Target, a carboxymuconolactone decarboxylase from Pseudomonadota: MTDNDVLFPHTEAHKAKGDWNPIWDKLAELDAEFLEAYLAFRSVPHREGPLPQKYKELIMIAINAATTHLYAPGVRRHMQNALKAGATQDEIFETIQLTTVMGIHACNLAVPILIEEVEAMNKANNDS

Starting nanobody (VHH): EVQLVESGGGLVQAGGSLRLSCVASGISIEGALMAWYRQPPGNERDWVATIDVGDTHYADSVKGRFTVSRDNAKNTLYLQMNSLEPEDTATYYCWDYSYNIWGQGTLVTVSS

Predicted starting complex, target first:
């Protein structure tokens, strides 16, 4: 198979619709097959399945907005898709609200450490 | 069990029109990202048009002459080709993004 015979239809679809990360220009130069494989892989969960498309898009909004990603272009894209799939403004806002509730984990992590360090400092002061 | 079947190709005079059909089975085309491609004789397969839900996009060479659409009730994707030119001569294929499947193609020949 020569380069002239290799077709990258997932890559072409993203370019055609303007759903393109500019960094992917360089990624395609480095390894076009890798980019095509990633886009094809990414497409599998969007096939018809047990989750209606609206819910897939709401989930992807939450994943992209979560503190582990904070990826605004992904949030925007999946909001556009969610609206086209019939999601309401209120449903999307509730999805956003849900992403924020995990912030309590900062307290769950740090409060026990605080108590340990205060106790250690108090013990050092009493022993000195 | 997932299949795309194109039809509607044939011989047409320059300036004429044709409508191609792509009937899907085993999948629903409703809301799907789908595209038309064409392969001129002796050349590479080229992108023609894309439909994503209701958004459509066209190659520069066909803008204003070709229209992609779908009929969800018939599970069929269409390509309406107007003002055909000899350069439009090709085998036309439909393609589904999510399943990465192609139809067998339908030949369009535009004579001068």
């Amino acid at each position: 198979m020569t380069d002239n015979d290799v077709l990258f239809p997932h890559t072409e679809a993203h370019k055609a619709k303007g759903d393109w990360n500019p960094i992917w220009d360089k990624l395609a130069e480095l390894d076009a097959e890798f980019l095509e494989a990633y886009l094809a892989f990414r497409s599998v969960p969007h096939r018809e399945g047990p989750l209606p498309q609206k819910y897939k898009e709401l989930i992807m909004i939450a994943i992209n907005a979560a503190t582990t990603h904070l990826y605004a272009p992904g949030v925007r894209r999946h909001m556009q898709n969610a609206l086209k799939a019939g999601a309401t403004q209120d449903e999307i806002f509730e999805t956003i609200q849900l992403t924020t509730v995990m912030g309590i984990h900062a307290c769950n992590l740090a409060v026990p450490i605080l108590i340990e360090e205060v106790e250690a400092m108090n013990k050092a002061n009493n022993d000195s | 069990e997932v299949q795309l079947v194109e039809s509607g190709g044939g011989l047409v005079q320059a300036g004429g029109s044709l409508r191609l059909s792509c009937v899907a089975s085993g999948i629903s085309i409703e809301g799907a990202l789908m595209a038309w491609y064409r392969q001129p004789p002796g050349n590479e397969r080229d992108w023609v048009a894309t439909i994503d839900v209701g958004d459509t996009h066209y190659a520069d060479s066909v803008k204003g002459r070709f229209t992609v659409s779908r009929d969800n009730a018939k599970n069929t994707l269409y390509l309406q080709m107007n003002s055909l030119e000899p350069e439009d001569t090709a085998t036309y294929y439909c393609w589904d993004y999510s399943y990465n499947i192609w139809g067998q193609g339908t030949l369009v020949t535009v004579s001068s």

Residues are numbered sequentially along each chain, not by an antibody scheme. All structures and binding effects described here were computational predictions, not measurements.

The site was largely helical. The target's P9, H10, A13 and H14 met the nanobody's CDR3, while framework residues covered target L7, P9, E12 and A16. CDR2 formed salt bridges to target K17 and K84, and CDR3 also reached target S43 and the loop residue R47. The starting nanobody served as the first lead.

## Candidate 1: L33D and Y99P

Swapping in L33D and Y99P left a much weaker predicted binder. In the lead, L33 in CDR1 lay against target A13, and Y99 in CDR3 against target R47. No reliable pose emerged for the candidate. Aspartate would put a charge beside a methyl group, while proline would remove the aromatic ring and constrain the loop. Either could have contributed.

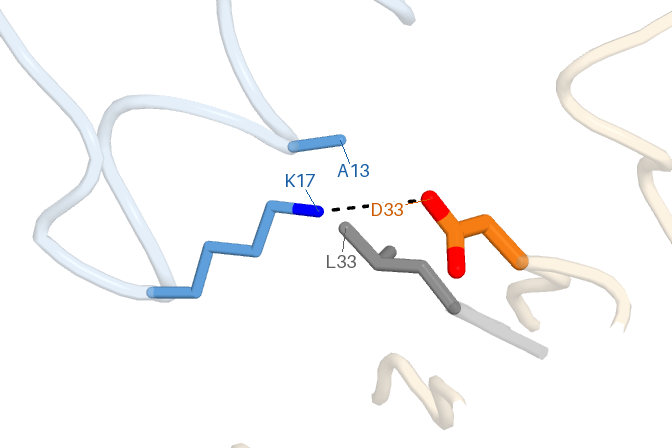
L33D is shown with target A13 and K17, with the old side chain gray, the new one orange and target residues blue. Dashes in these pictures mark polar contacts in a single prediction; a bond that most other predictions lack is treated as absent in the text.

## Candidate 2: W95M

The W95M variant lost a great deal of predicted strength against the current lead. W95 in CDR3 had rested on target P9, H10 and A13, and the mutant could not be placed with confidence. Methionine is also hydrophobic, so the loss suggested that this patch needed the broad, rigid face of tryptophan.

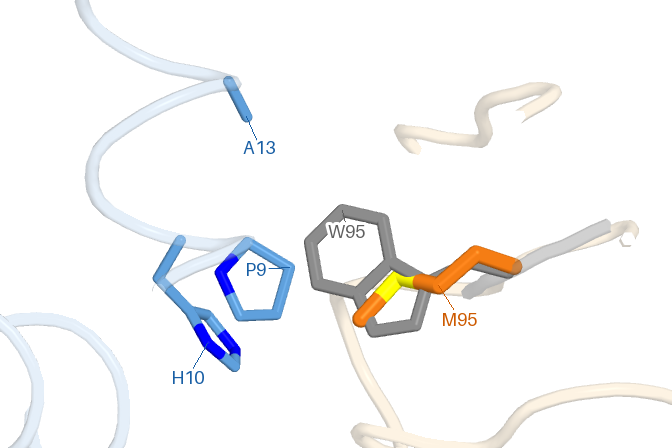
W95M is overlaid on the earlier design's pose, with target P9, H10 and A13.

## Candidate 3: L33F and D52N

When L33F and D52N were introduced, predicted binding declined sharply. Binder L33 had touched target A13, and D52 in CDR2 had formed a salt bridge with target K17. Asparagine keeps the shape of aspartate without its charge, and phenylalanine needs more room than leucine. With the pose uncertain, lost charge and crowding could not be told apart.

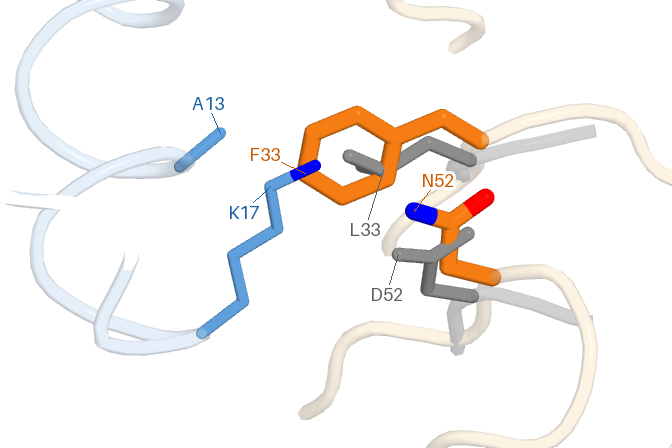
L33F and D52N are shown with target A13 and K17.

## Candidate 4: L33M and Y99P

Binding was computed for L33M with Y99P, and the pair hurt it. The lead's contacts with target A13 and R47 gave way to an unsettled pose. The loss was smaller than in candidate 1, which shared the proline, suggesting that position 33 tolerated a nonpolar chain better than an acid.

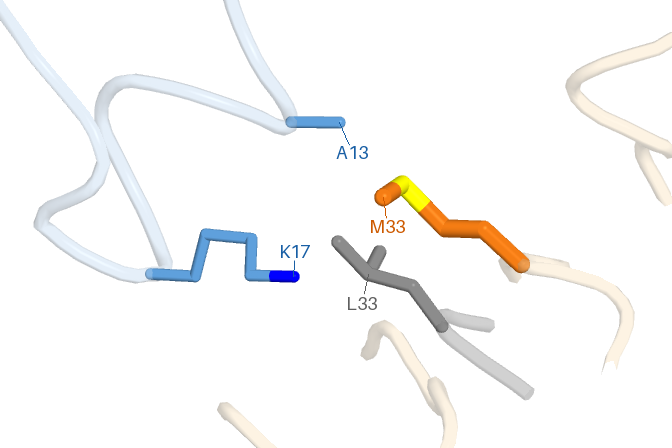
L33M is shown with target A13 and K17.

## Candidate 5: S98F and Y99F

With S98F and Y99F in CDR3, predicted binding stayed about level. Binder F98 kept the serine's backbone hydrogen bond and packing with target R47 and also reached S43 and H46. Binder F99 lay against R47 as the tyrosine had. The tyrosine hydroxyl therefore appeared dispensable, but the extra contact area brought no net gain, and the lead was unchanged.

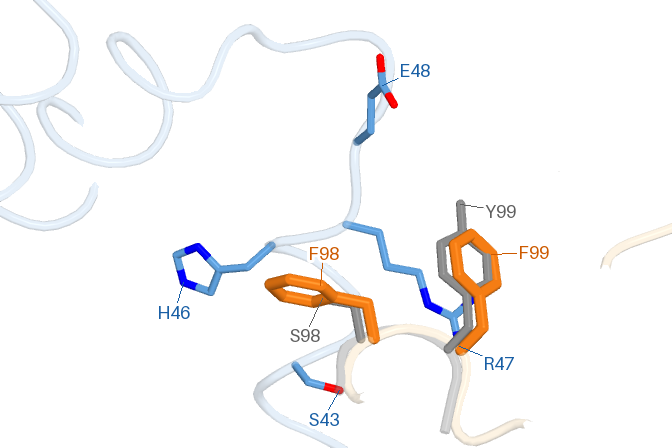
S98F and Y99F are shown with target S43, H46, R47 and E48.

## Candidate 6: L33V and H57L

Substituting L33V and H57L gave a weaker predicted binder with no dependable pose. H57 in CDR2 had packed against target A16 and K17 and hydrogen-bonded to the A16 backbone, a bond that a leucine side chain cannot make. Valine also shortened the binder's reach toward target A13, so the cause remained ambiguous.

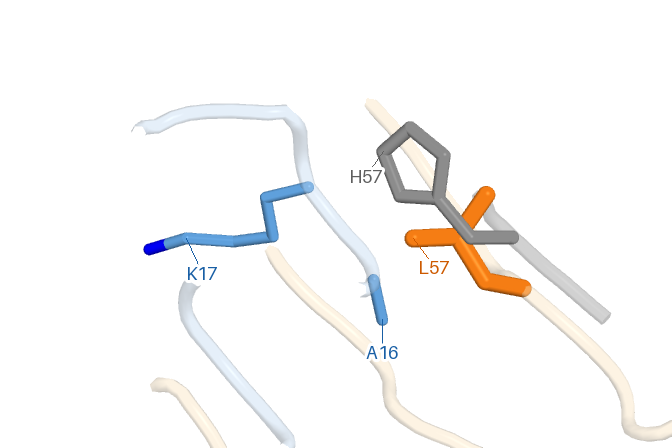
H57L is shown with target A16 and K17.

## Candidate 7: L33Y and D52N

The variant carrying L33Y and D52N fell far below the current lead in predicted strength, and its placement was uncertain. As in candidate 3, a ring replaced the leucine beside target A13, and the charge facing target K17 was removed. Adding a hydroxyl to the ring did not rescue that combination.

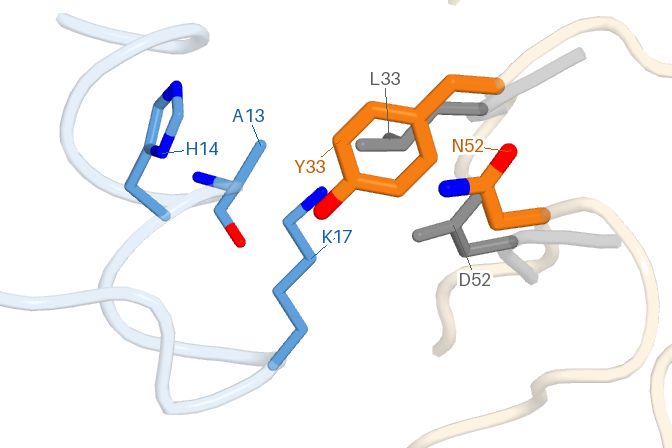
L33Y and D52N are shown with target A13, H14 and K17.

## Candidate 8: Y99L

When Y99L was introduced alone, predicted binding declined. The tyrosine had lain against target R47, whereas the leucine variant yielded no trustworthy pose. An aromatic ring can stack against arginine's flat, charged guanidinium group, which leucine cannot do. This explanation also fitted the apparent tolerance of phenylalanine in candidate 5.

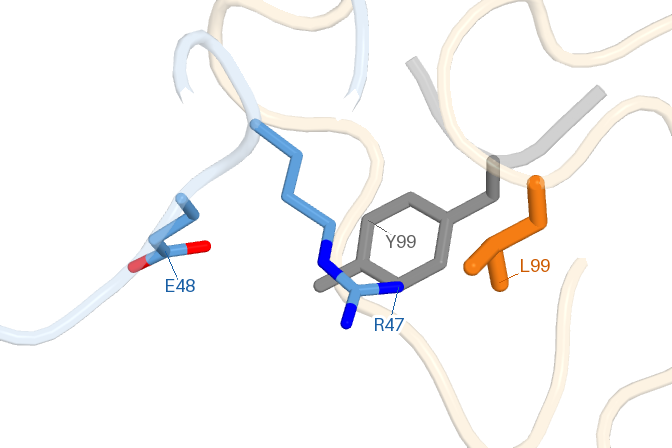
Y99L is shown with target R47 and E48.

## Candidate 9: W95R and S98R

Binding was modelled for W95R with S98R, which hurt it severely. No convincing pose was found. One arginine replaced the ring covering target P9, H10 and A13, and the other put a positive charge beside target R47. Given candidate 2, losing the tryptophan may have sufficed, although repulsion could have added to the cost.

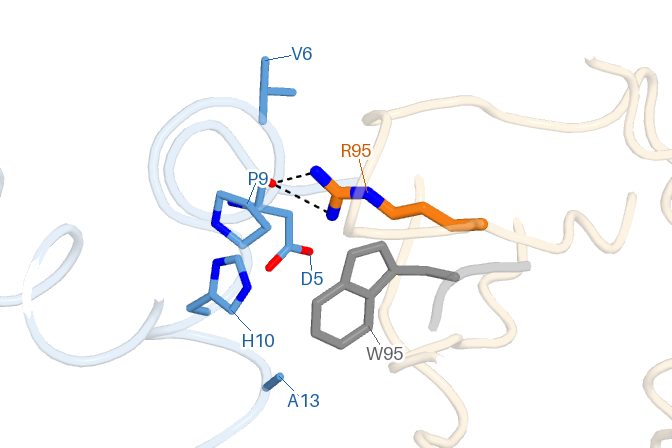
W95R is shown with target D5, V6, P9, H10 and A13.

## Candidate 10: D52G and Y99F

With D52G and Y99F, predicted binding went down and the pose became doubtful. Glycine removed the binder's carboxylate from beside target K17, while phenylalanine retained a ring for target R47. Because Y99F had been accommodated in candidate 5, the missing salt bridge was the likelier cause, though D52G was never tested alone.

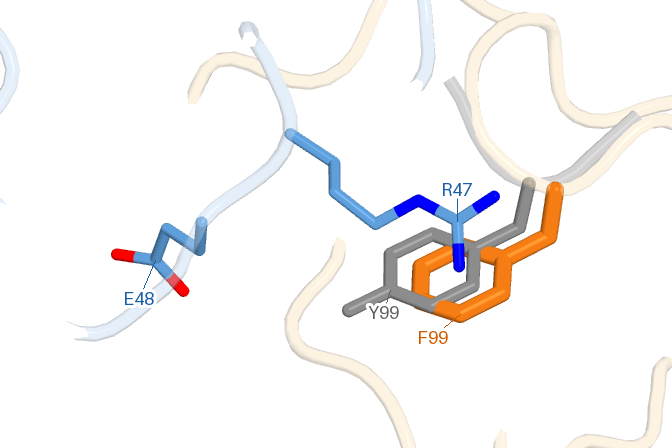
Y99F is shown with target R47 and E48.

## Candidate 11: Y99K

Swapping in Y99K left a weaker predicted binder, whose position on the target was unresolved. Lysine removed the ring that had met target R47 and brought a like charge toward it. Neutral leucine had also lowered predicted binding, so the missing ring was the simplest shared explanation.

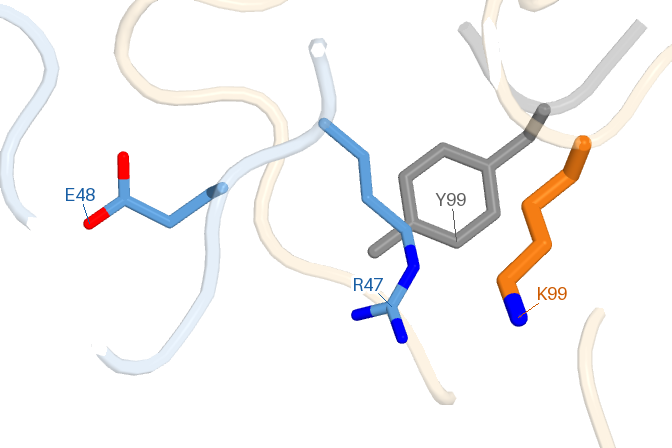
Y99K is shown with target R47 and E48.

## Candidate 12: S28R and S98A

The variant with S28R and S98A gained predicted strength over the current lead. S28 in CDR1 had only grazed target E48, but the longer, positive arginine formed a salt bridge with it. In CDR3, A98 kept the packing and backbone hydrogen bond with target R47 and added a backbone bond to target S43. Either mutation could have helped, and both were carried into the new lead.

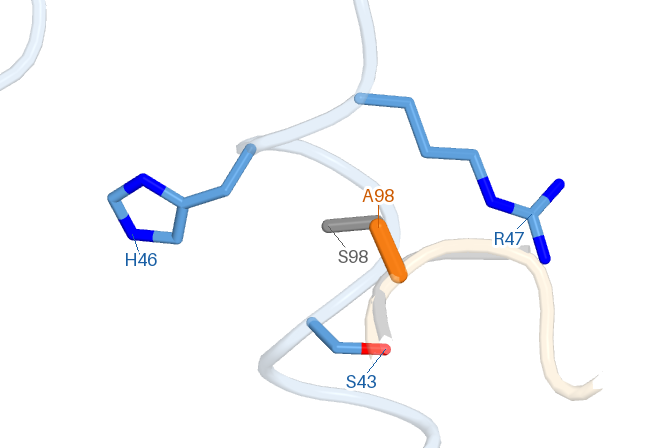
S98A is shown with target S43, H46 and R47.

## Candidate 13: Y97K and Y99L

When Y97K and Y99L were introduced into this lead, predicted binding declined steeply, with no credible pose. Y97 in CDR3 had packed against target H10, A13, H14 and S43, hydrogen-bonding to H14 and, through its backbone, to H10. Y99L, beside target R47, had already been costly alone. The larger loss here suggested that lysine suited the histidine-lined surface poorly.

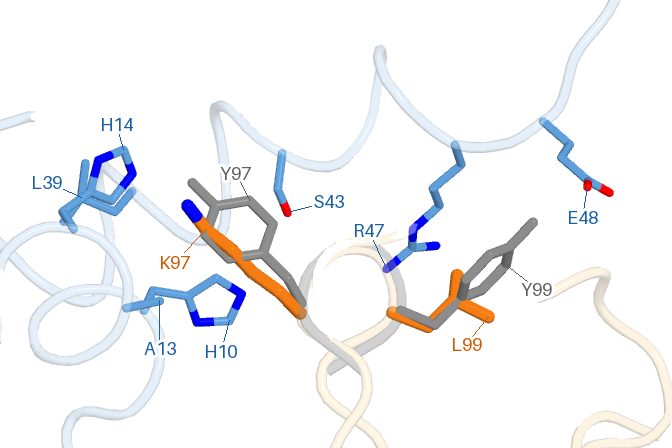
Y97K and Y99L are overlaid on the earlier design's pose, with target H10, A13, H14, L39, S43, R47 and E48.

## Candidate 14: G31F and Y97E

Binding was computed for G31F with Y97E, and the pair helped it. G31 in CDR1 had made no consistent contact, whereas phenylalanine reached target Q53 and A85. Binder E97 gave up the tyrosine's packing on target A13 and H14 but still touched H10 and S43 and kept the hydrogen bonds to H10 and H14. A carboxylate is a good acceptor for histidine, which may explain why the ring could be spared.

Elsewhere, binder Y37 exchanged its hydrogen bond to target E12 for one to the P9 backbone, and binder W47 gained contact with E12. Binder L33 lost a contact with target K17, binder A98 lost its bond to S43, and binder E44 came near the like-charged target D5. Both mutations entered the lead, although their contributions could not be separated.

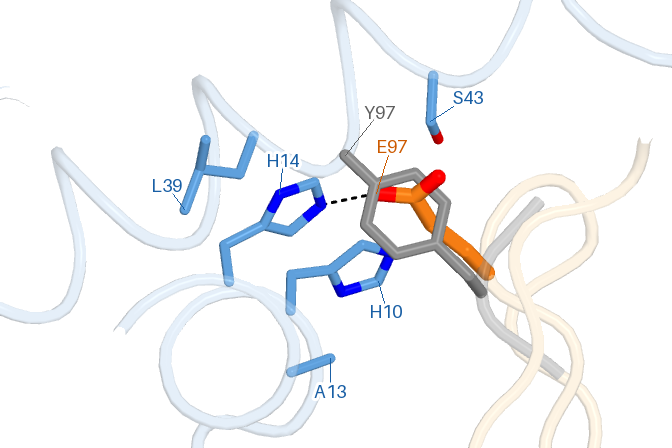
Y97E is shown with target H10, A13, H14, L39 and S43.

## Candidate 15: H57N

With H57N in CDR2, predicted binding stayed essentially put. Asparagine preserved the histidine's hydrogen bond to the target A16 backbone and its packing on A16 and K17, so a smaller polar group seemed able to do the same job. Binder D55 gained a salt bridge with K17, without evident benefit. The lead retained histidine.

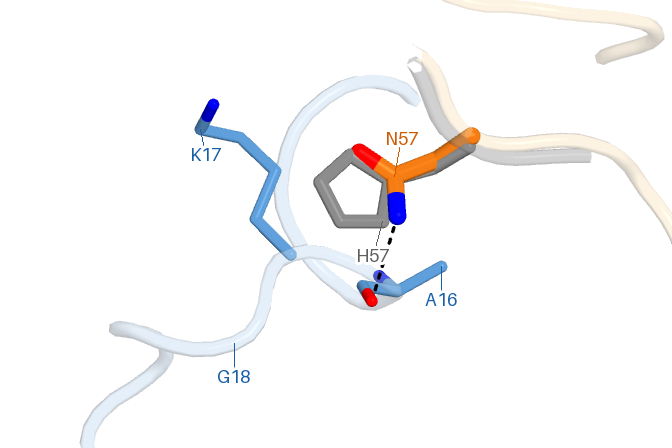
H57N is shown with target A16, K17 and G18.

## Candidate 16: G54A

Swapping in G54A produced a stronger predicted binder. G54 in CDR2 had only brushed target N81 and K84, whereas alanine packed against target Q80. Binder D55 also formed a salt bridge with target K17, and binder E44 no longer sat close to target D5. Since that bridge had appeared without benefit in candidate 15, the added methyl contact or a stiffer loop was the more plausible cause. G54A joined the lead.

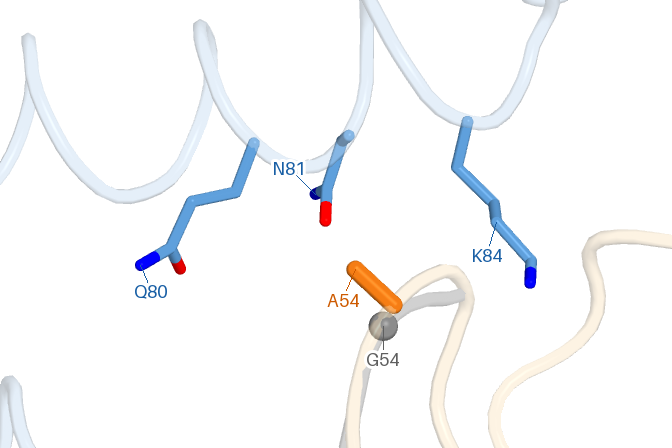
G54A is shown with target Q80, N81 and K84.

## Candidate 17: H57N

Tested in the background containing A54, the H57N variant roughly kept the predicted strength of the current lead. Asparagine still packed against target A16 and K17 but this time lacked the hydrogen bond to the A16 backbone. That bond thus appeared to contribute little in this setting, and the mutation was not adopted.

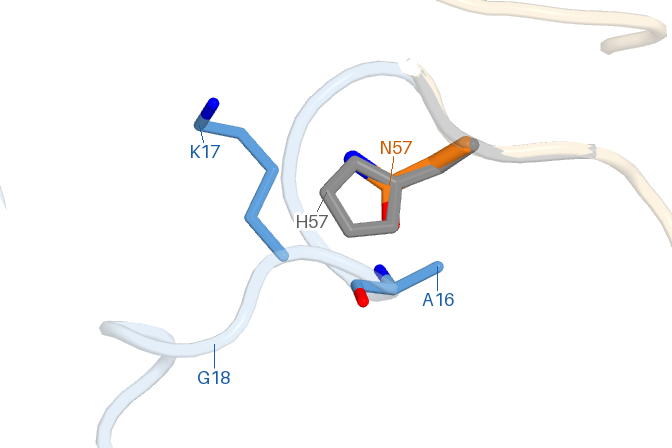
H57N is shown with target A16, K17 and G18.

## The final design

The best design overall was candidate 16: EVQLVESGGGLVQAGGSLRLSCVASGIRIEFALMAWYRQPPGNERDWVATIDVADTHYADSVKGRFTVSRDNAKNTLYLQMNSLEPEDTATYYCWDEAYNIWGQGTLVTVSS

It carried S28R, G31F, G54A, Y97E and S98A. Its predicted binding was far better than that of the starting nanobody, although the modelled interface was only moderately certain. In this model, binder R28 packed against target E48 without the earlier salt bridge, and binder L33 was no longer among the steady contacts.

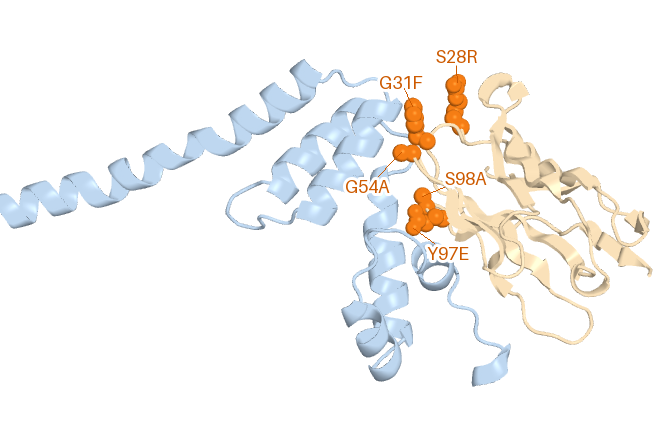
The final complex is shown with the target pale blue, the binder pale orange and the side chains that differ from the start as orange spheres.

## What the target wanted from a binder

The predictions favored a broad aromatic face, tryptophan, at binder position 95 over target P9, H10 and A13, and an aromatic ring at 99 against target R47. Position 97 accommodated tyrosine or glutamate, both able to hydrogen-bond to target H14. Position 98 bonded through its backbone and accepted serine, alanine or phenylalanine. Aspartates at 52 and 55 complemented target K17, while histidine or asparagine served at 57. Framework Y37, R45, W47 and W102 covered the stretch from target L7 to A16 and were never varied.

Predicted gains came with added contacts at the edges: arginine at 28 near target E48, phenylalanine at 31 against Q53 and A85, and alanine at 54 against Q80. Only the last was tested alone.

The predictions argued most directly against replacing W95 or putting leucine or lysine at 99. From paired mutations, they also disfavored removing the charge at 52, replacing L33, and introducing leucine at 57, proline at 99 or a positive charge at 97 or 98.